The target is a bacterial DUF4258 domain-containing protein.

Target sequence: MVVRFHPHAREKMAERGATEDEVSASVKQGERFPARFGRSGFRRNFPFDREWRGKHYKSKQVETYAVREGDEWLVITVITRYF

Starting nanobody, numbered sequentially along the chain: QVQLVESGGGSVQAGGSLRLSCAASGNIYLIEAMGWFRQAPGKEREGVAALDDLSGSTYYADSVKGRFTVSLDNAKNTVYLQMNSLKPEDTALYYCAAGLNLLRGGGLKVEQFSYWGQGTQVTVSA

Computed backbone of the complex, before any changes:
């Protein structure tokens, strides 16, 4: 399964702290759920145990929103949650 | 490009209800937020209600809390504004808006939205 990244997604990944490996893993191995506006959602938690913007968190959740293009997924955006 | 088309406006007596619809088309997969704004003659456009599509957060102007509800029909790519207990001061041209970012710091500021509909008139008589 090929995972590609829309430029919008790369901007949000940098802003919200999601790596390509985390996003790809969420699509390949995460919980899939229906999303709005023609997208599919993928959710996965990752060990984090470090600082994000000055505060320490044990875990990070990555939610990835993508559209299907043939046999590929084009990632449109991501949300991250730290806890 | 995102296109937004509002409908459902009209005239109603005070205490009545209306439901506005906003159908989205085009590159809708880029949308992260939807909002409703209104503008009465001689006034600035003001935020009424907004929905952050990704986080699920909703935002309402104080003047409409408890009376208005924003929601989304995913199958139709349509955002609704259910307006109950309408008052004459709710009379305005209502605009649908779409934004490409999460609604940080509240969701009712014009600069948070990139695409706008042409508006639908709501008139509430005493």
């Amino acid at each position: 399964m090929v995972v590609r990244f829309h430029p919008h997604a790369r901007e949000k990944m940098a802003e919200r702290g999601a790596t390509e490996d985390e996003v790809s893993a969420s699509v390949k191995q995460g919980e899939r759920f229906p999303a709005r506006f023609g997208r599919s959602g993928f959710r996965r938690n990752f060990p984090f145990d470090r600082e994000w913007r000055g505060k320490h968190y044990k875990s990070k959740q990555v939610e990835t929103y993508a559209v299907r293009e043939g046999d590929e997924w084009l990632v449109i955006t991501v949300i991250t949650r730290y806890f | 490009q995102v296109q937004l088309v509002e409908s459902g406006g009209g005239s109603v007596q005070a205490g009545g209800s209306l439901r506005l619809s906003c159908a989205a088309s085009g590159n809708i997969y880029l949308i992260e937020a939807m909002g409703w704004f209104r503008q009465a003659p001689g006034k600035e456009r003001e935020g009424v209600a907004a929905l952050d599509d990704l986080s699920g957060s909703t935002y309402y102007a104080d003047s409409v809390k408890g009376r208005f509800t924003v929601s989304l029909d995913n199958a139709k790519n349509t955002v609704y504004l259910q307006m109950n207990s309408l008052k004459p001061e709710d009379t305005a041209l209502y605009y649908c808006a779409a934004g490409l970012n999460l609604l940080r710091g509240g969701g009712l500021k014009v600069e948070q939205f990139s695409y706008w509909g042409q508006g639908t008139q709501v008139t509430v008589s005493a």

All structures and binding effects described here are predicted by computation, not measured in a laboratory.

## Mutant 1: Tyr29→His

The Tyr29→His change in the binder's CDR1 is predicted to be neutral for binding. Like tyrosine, histidine rests against target Arg39, Val67 and Ile76 and makes a backbone hydrogen bond to Arg39. Elsewhere, binder Arg104 approaches the like-charged target Arg53. The starting design remains the template, the best design so far, on which mutations are made.

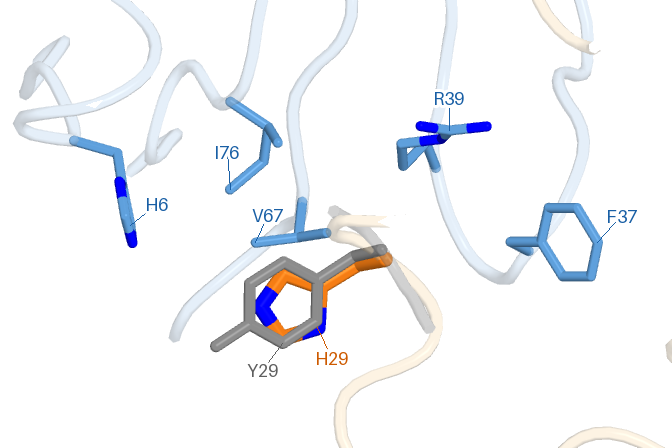
Tyr29→His, with the old side chain in gray, the new one in orange, and target residues including Arg39, Val67 and Ile76 in blue. The close-ups each come from a single predicted structure, whose polar contacts are dashed; the description keeps to bonds found in a majority of the models.

## Mutant 2: Ile31→Gln

With Ile31→Gln in CDR1, predicted binding weakens relative to the template. Isoleucine lies against target Phe37 and makes a backbone hydrogen bond to target Arg39. The mutant cannot be placed reliably on the target, but a polar amide is plausibly a poorer partner for an aromatic ring.

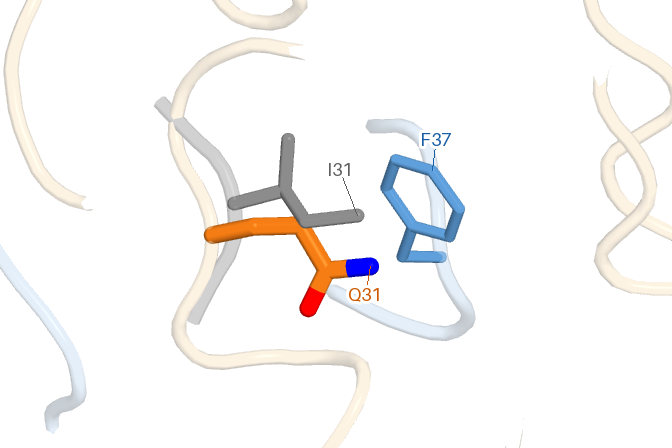
Ile31→Gln beside target Phe37.

## Mutant 3: Leu102→Ile

The prediction for Leu102→Ile in CDR3 is no change in binding. Both isomers lean on target Arg16, suggesting that this contact tolerates either branching pattern. The template keeps leucine.

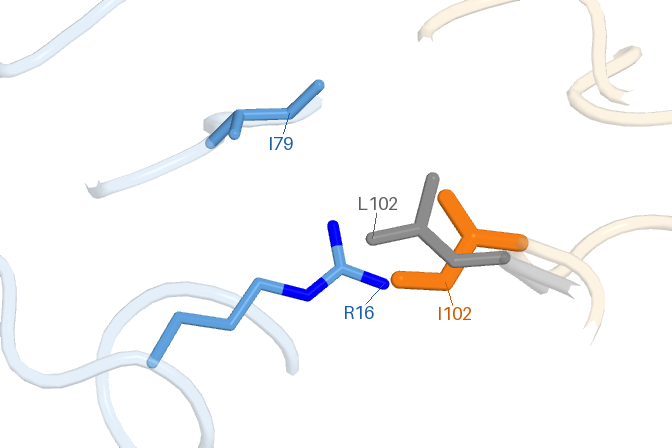
Leu102→Ile with target Arg16 and Ile79.

## Mutant 4: Asp53→Tyr

Were the binder to take on Asp53→Tyr in CDR2, the expected result would be a large loss of binding. Aspartate touches target Phe37 and forms salt bridges with target Arg36 and Arg39. Tyrosine removes the charge and adds a bulky ring. With no dependable model of the mutant complex, either could be responsible.

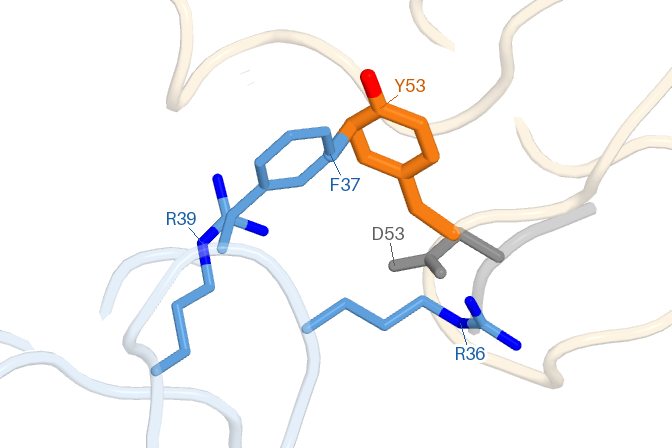
Asp53→Tyr among target Arg36, Phe37 and Arg39.

## Mutant 5: Ile28→Leu/Leu54→Val

The Ile28→Leu/Leu54→Val change is predicted to hurt binding. In the template, Ile28 of CDR1 meets target Phe37, while Leu54 of CDR2 meets target Tyr65 and Ile79. The shorter valine may reach its partners less well, but the mutant's placement is uncertain and the two mutations are not separated.

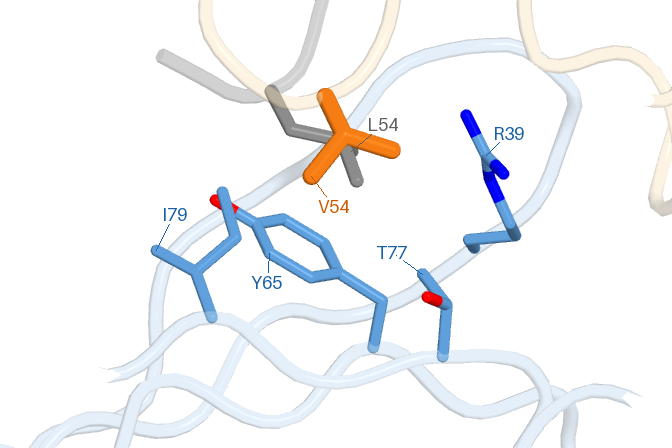
Leu54→Val with target Tyr65, Thr77 and Ile79.

## Mutant 6: Ile28→Leu/Tyr29→Ile

With Ile28→Leu/Tyr29→Ile in CDR1, predicted binding improves relative to the template. Leu28 preserves the contact with target Phe37. Ile29 no longer packs against target Arg39, but keeps the backbone hydrogen bond to it and still touches target Val67 and Ile76. Binder Asn74 loses its hydrogen bond to the target Phe37 backbone.

An aliphatic side chain may suit the Val67 and Ile76 surface better than a phenol, although this pair alone cannot show which mutation helps. Both enter the template.

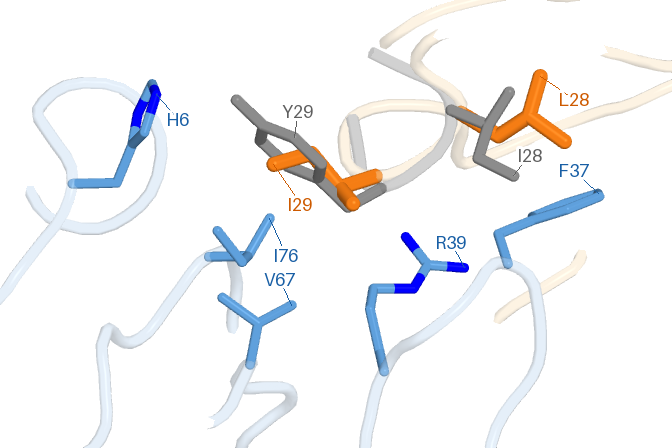
Ile28→Leu/Tyr29→Ile with target Phe37, Arg39, Val67 and Ile76.

## Mutant 7: Asp53→Ala

The prediction for Asp53→Ala in CDR2 is a large gain in binding. Alanine gives up the salt bridges to target Arg36 and Arg39, along with the packing and backbone hydrogen bond to Arg36, and touches only target Phe37. In exchange, binder Leu54 gains a backbone hydrogen bond to Arg36, and binder Asn74 bonds to the backbone of target Ala35 and Phe37.

The small side chain probably lets its neighbors settle against this target strand. A salt bridge must repay the cost of stripping water from its charges, and here it may not. Ala53 joins the template.

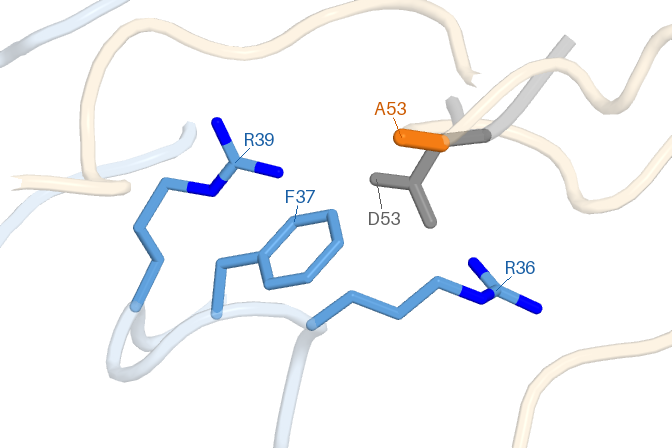
Asp53→Ala with target Arg36, Phe37 and Arg39.

## Mutant 8: Leu54→Thr

Were CDR2 to take on Leu54→Thr, the computed result would be a large loss of binding. Leucine covers target Tyr65, Thr77 and Ile79. Threonine adds a hydrogen bond to target Arg39 but no longer reaches Thr77. Farther away, binder Glu32 loses its salt bridge to target Arg16, and binder Asn101 its hydrogen bond to target Lys12. The new polar contact seems a poor trade for leucine's nonpolar bulk.

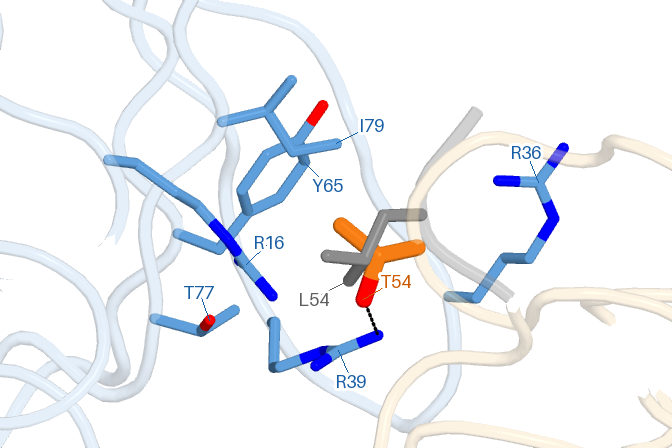
Leu54→Thr with target Arg39, Tyr65, Thr77 and Ile79.

## Mutant 9: Leu54→Met

The Leu54→Met change is predicted to hurt binding. Methionine keeps leucine's partners and also reaches target Arg39, while binder Glu32 stops packing against target Thr77. These contacts do not clearly explain the loss, though a more flexible side chain may cost more to hold in place.

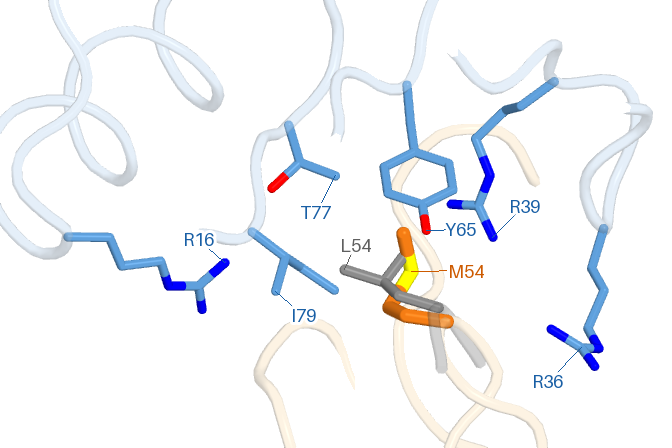
Leu54→Met near target Arg39, Tyr65, Thr77 and Ile79.

## Mutant 10: Leu54→Glu

With Leu54→Glu, predicted binding falls far below that of the template. Glutamate forms salt bridges with target Arg36 and Arg39 but leaves target Thr77 and Ile79, and binder Ile29 loses contact with target Ile76. Hydrophobic fit appears to matter more at this position than pairing with nearby charges. Leu54 stays.

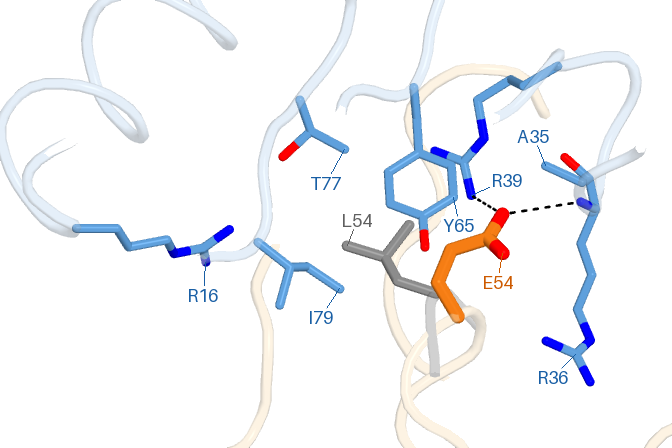
Leu54→Glu with target Arg36, Arg39, Tyr65 and Ile79.

## Mutant 11: Leu28→Val/Ala53→Asp

The prediction for Leu28→Val/Ala53→Asp is a large loss of binding. Val28 still touches target Phe37, and Asp53 restores the salt bridges to target Arg36 and Arg39. However, the hydrogen bonds from binder Leu54 to target Arg36 and from binder Asn74 to target Ala35 disappear. Aspartate is the likely cause, since it reverses mutant 7, but valine may contribute.

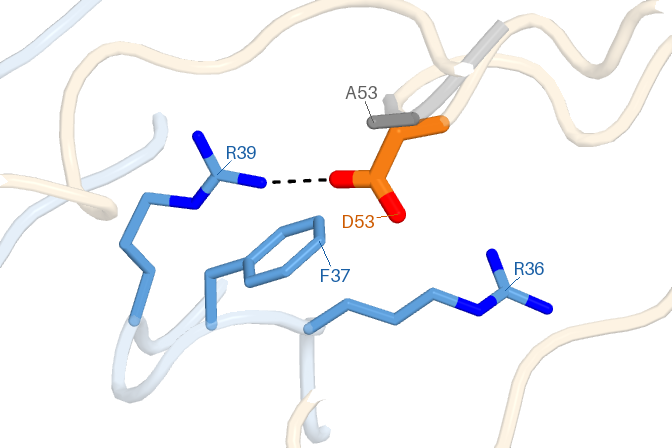
Ala53→Asp with target Arg36, Phe37 and Arg39.

## Mutant 12: Ile31→Glu

Were CDR1 to take on Ile31→Glu, binding would be expected to drop sharply. No reliable structure emerges to show what replaces isoleucine's contact with target Phe37. Together with the glutamine mutant, the result suggests that this site needs a nonpolar side chain.

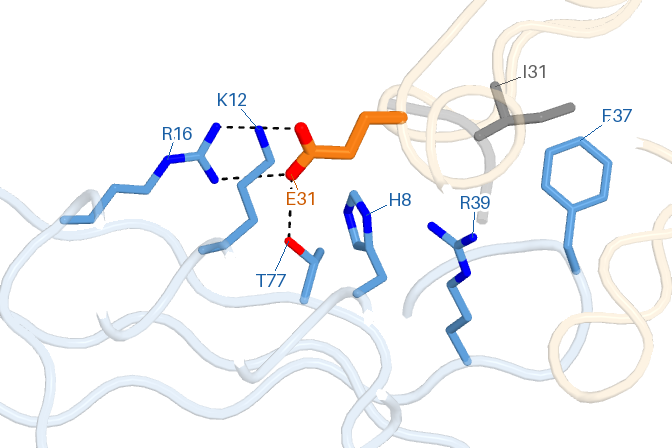
Ile31→Glu with target residues including His8, Phe37 and Arg39.

## Mutant 13: Ser55→Thr

The Ser55→Thr change in CDR2 is predicted to help binding. Both residues only graze target Arg36, Ile79 and Arg81, so the contacts do not account for the gain. One possibility is that the β-branched threonine steadies the loop. Thr55 is carried into the template.

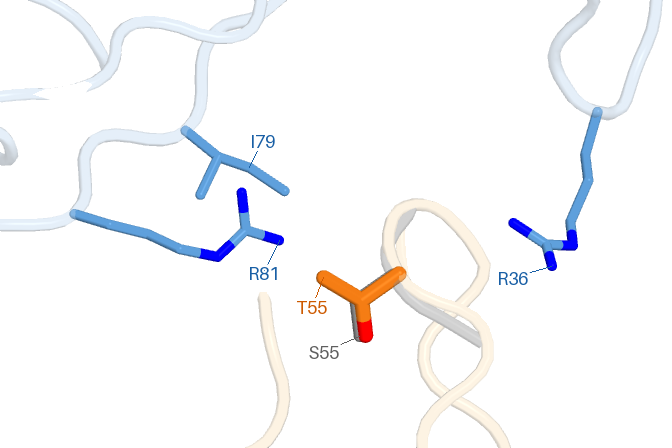
Ser55→Thr near target Arg36, Ile79 and Arg81.

## Mutant 14: Asn101→Ser

With Asn101→Ser in CDR3, predicted binding is essentially unchanged from the template. Serine hydrogen-bonds to target Lys12 as asparagine does, so either small polar residue seems adequate. The template retains Asn101.

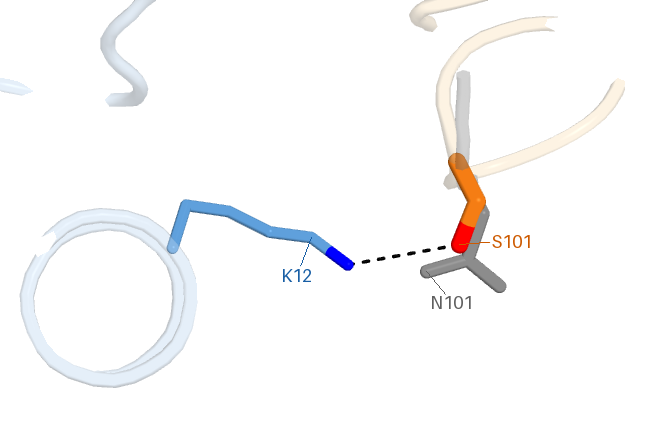
Asn101→Ser beside target Lys12.

## Mutant 15: Ile29→Tyr/Asn101→Ser

The prediction for Ile29→Tyr/Asn101→Ser is a loss of binding. Tyr29 keeps isoleucine's contacts with target Arg39, Val67 and Ile76, while Ser101 only brushes target Lys12, without a hydrogen bond. Because Asn101→Ser alone is neutral, suspicion falls on tyrosine, acting by itself or in combination with serine.

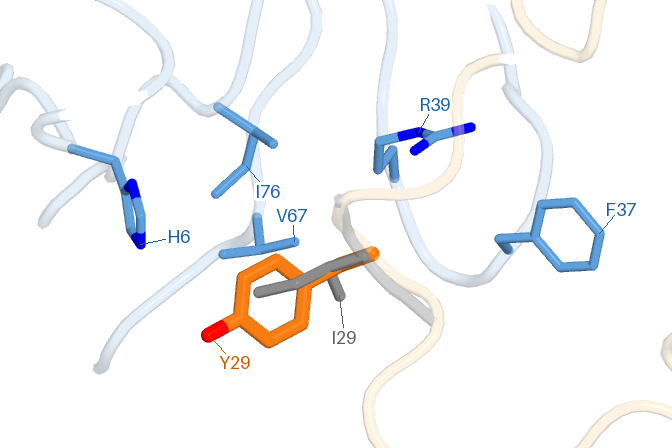
Ile29→Tyr with target Arg39, Val67 and Ile76.

## Mutant 16: Gly56→Tyr/Leu100→Gln

Were the binder to take on Gly56→Tyr/Leu100→Gln, the modelled result would be weaker binding. In CDR2, Tyr56 lies against target Arg36, which glycine scarcely reaches. In CDR3, residue 100 stays at the fringe of target His8 and Lys12. Binder Leu54 and Asn74 lose their hydrogen bonds to target Arg36 and Ala35, respectively. The new ring may disturb that arrangement, but neither mutation is tested alone.

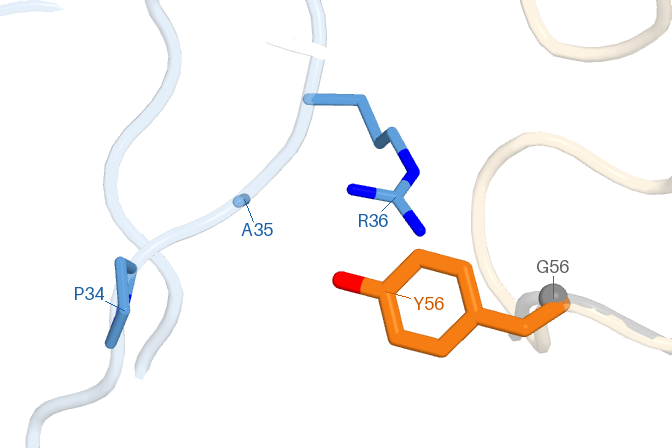
Gly56→Tyr with target Pro34, Ala35 and Arg36.

## Mutant 17: Ile29→Tyr/Ala53→Val

The Ile29→Tyr/Ala53→Val change is predicted to hurt binding. Residue 29 keeps the same partners. Val53 adds packing and a backbone hydrogen bond to target Arg36, while binder Leu54 loses its own bond to that residue, a pattern also seen with Asp53. Valine may already be too large, although tyrosine could also explain the loss.

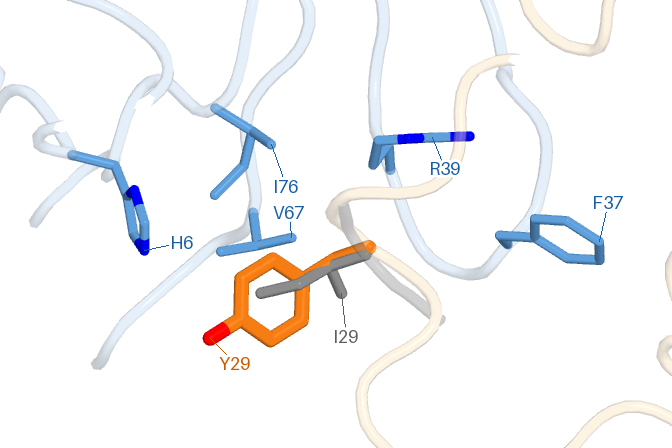
Ile29→Tyr near target Phe37, Arg39, Val67 and Ile76.

## The resulting design

The best design is mutant 13, which carries Ile28→Leu/Tyr29→Ile/Asp53→Ala/Ser55→Thr and is predicted to bind far better than the starting nanobody.

Final sequence: QVQLVESGGGSVQAGGSLRLSCAASGNLILIEAMGWFRQAPGKEREGVAALDALTGSTYYADSVKGRFTVSLDNAKNTVYLQMNSLKPEDTALYYCAAGLNLLRGGGLKVEQFSYWGQGTQVTVSA

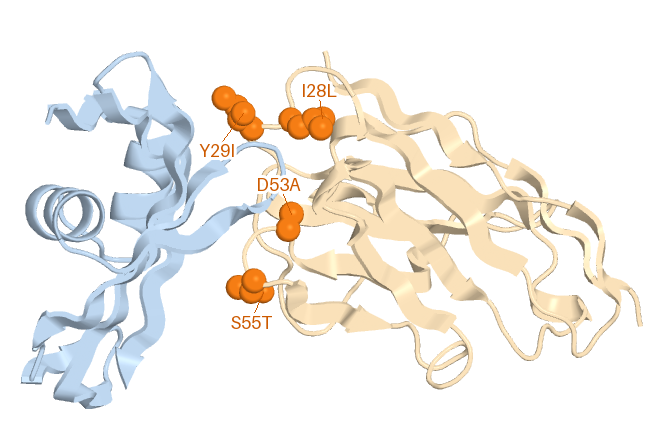
The final complex, with the target in pale blue, the binder in pale orange and the side chains that differ from the start as orange spheres.

The predictions favor a largely nonpolar surface around target Phe37, supplied by binder Leu28, Ile31, Met34 and Ala53, together with framework Leu72 and Asn77. They favor isoleucine at binder position 31 and, less certainly, at 29, facing target Val67 and Ile76. In CDR2 they prefer a small alanine at 53, threonine at 55, and leucine at 54 against target Tyr65, Thr77 and Ile79.

Polar contacts complete the modelled interface. Binder Glu32 engages target His8, Arg16 and Thr77, and binder Asn74 bonds to the backbone of target Ala35 and Phe37, though neither position is mutated. CDR3 tolerates serine at 101 or isoleucine at 102 as single changes.

The predictions disfavor polar or charged replacements at binder positions 31 and 54, methionine at 54, and aspartate or a bulky ring at 53. Although target Arg36 and Arg39 offer salt bridges to acidic residues at 53 and 54, predicted binding is much better with nonpolar side chains of a fitting size.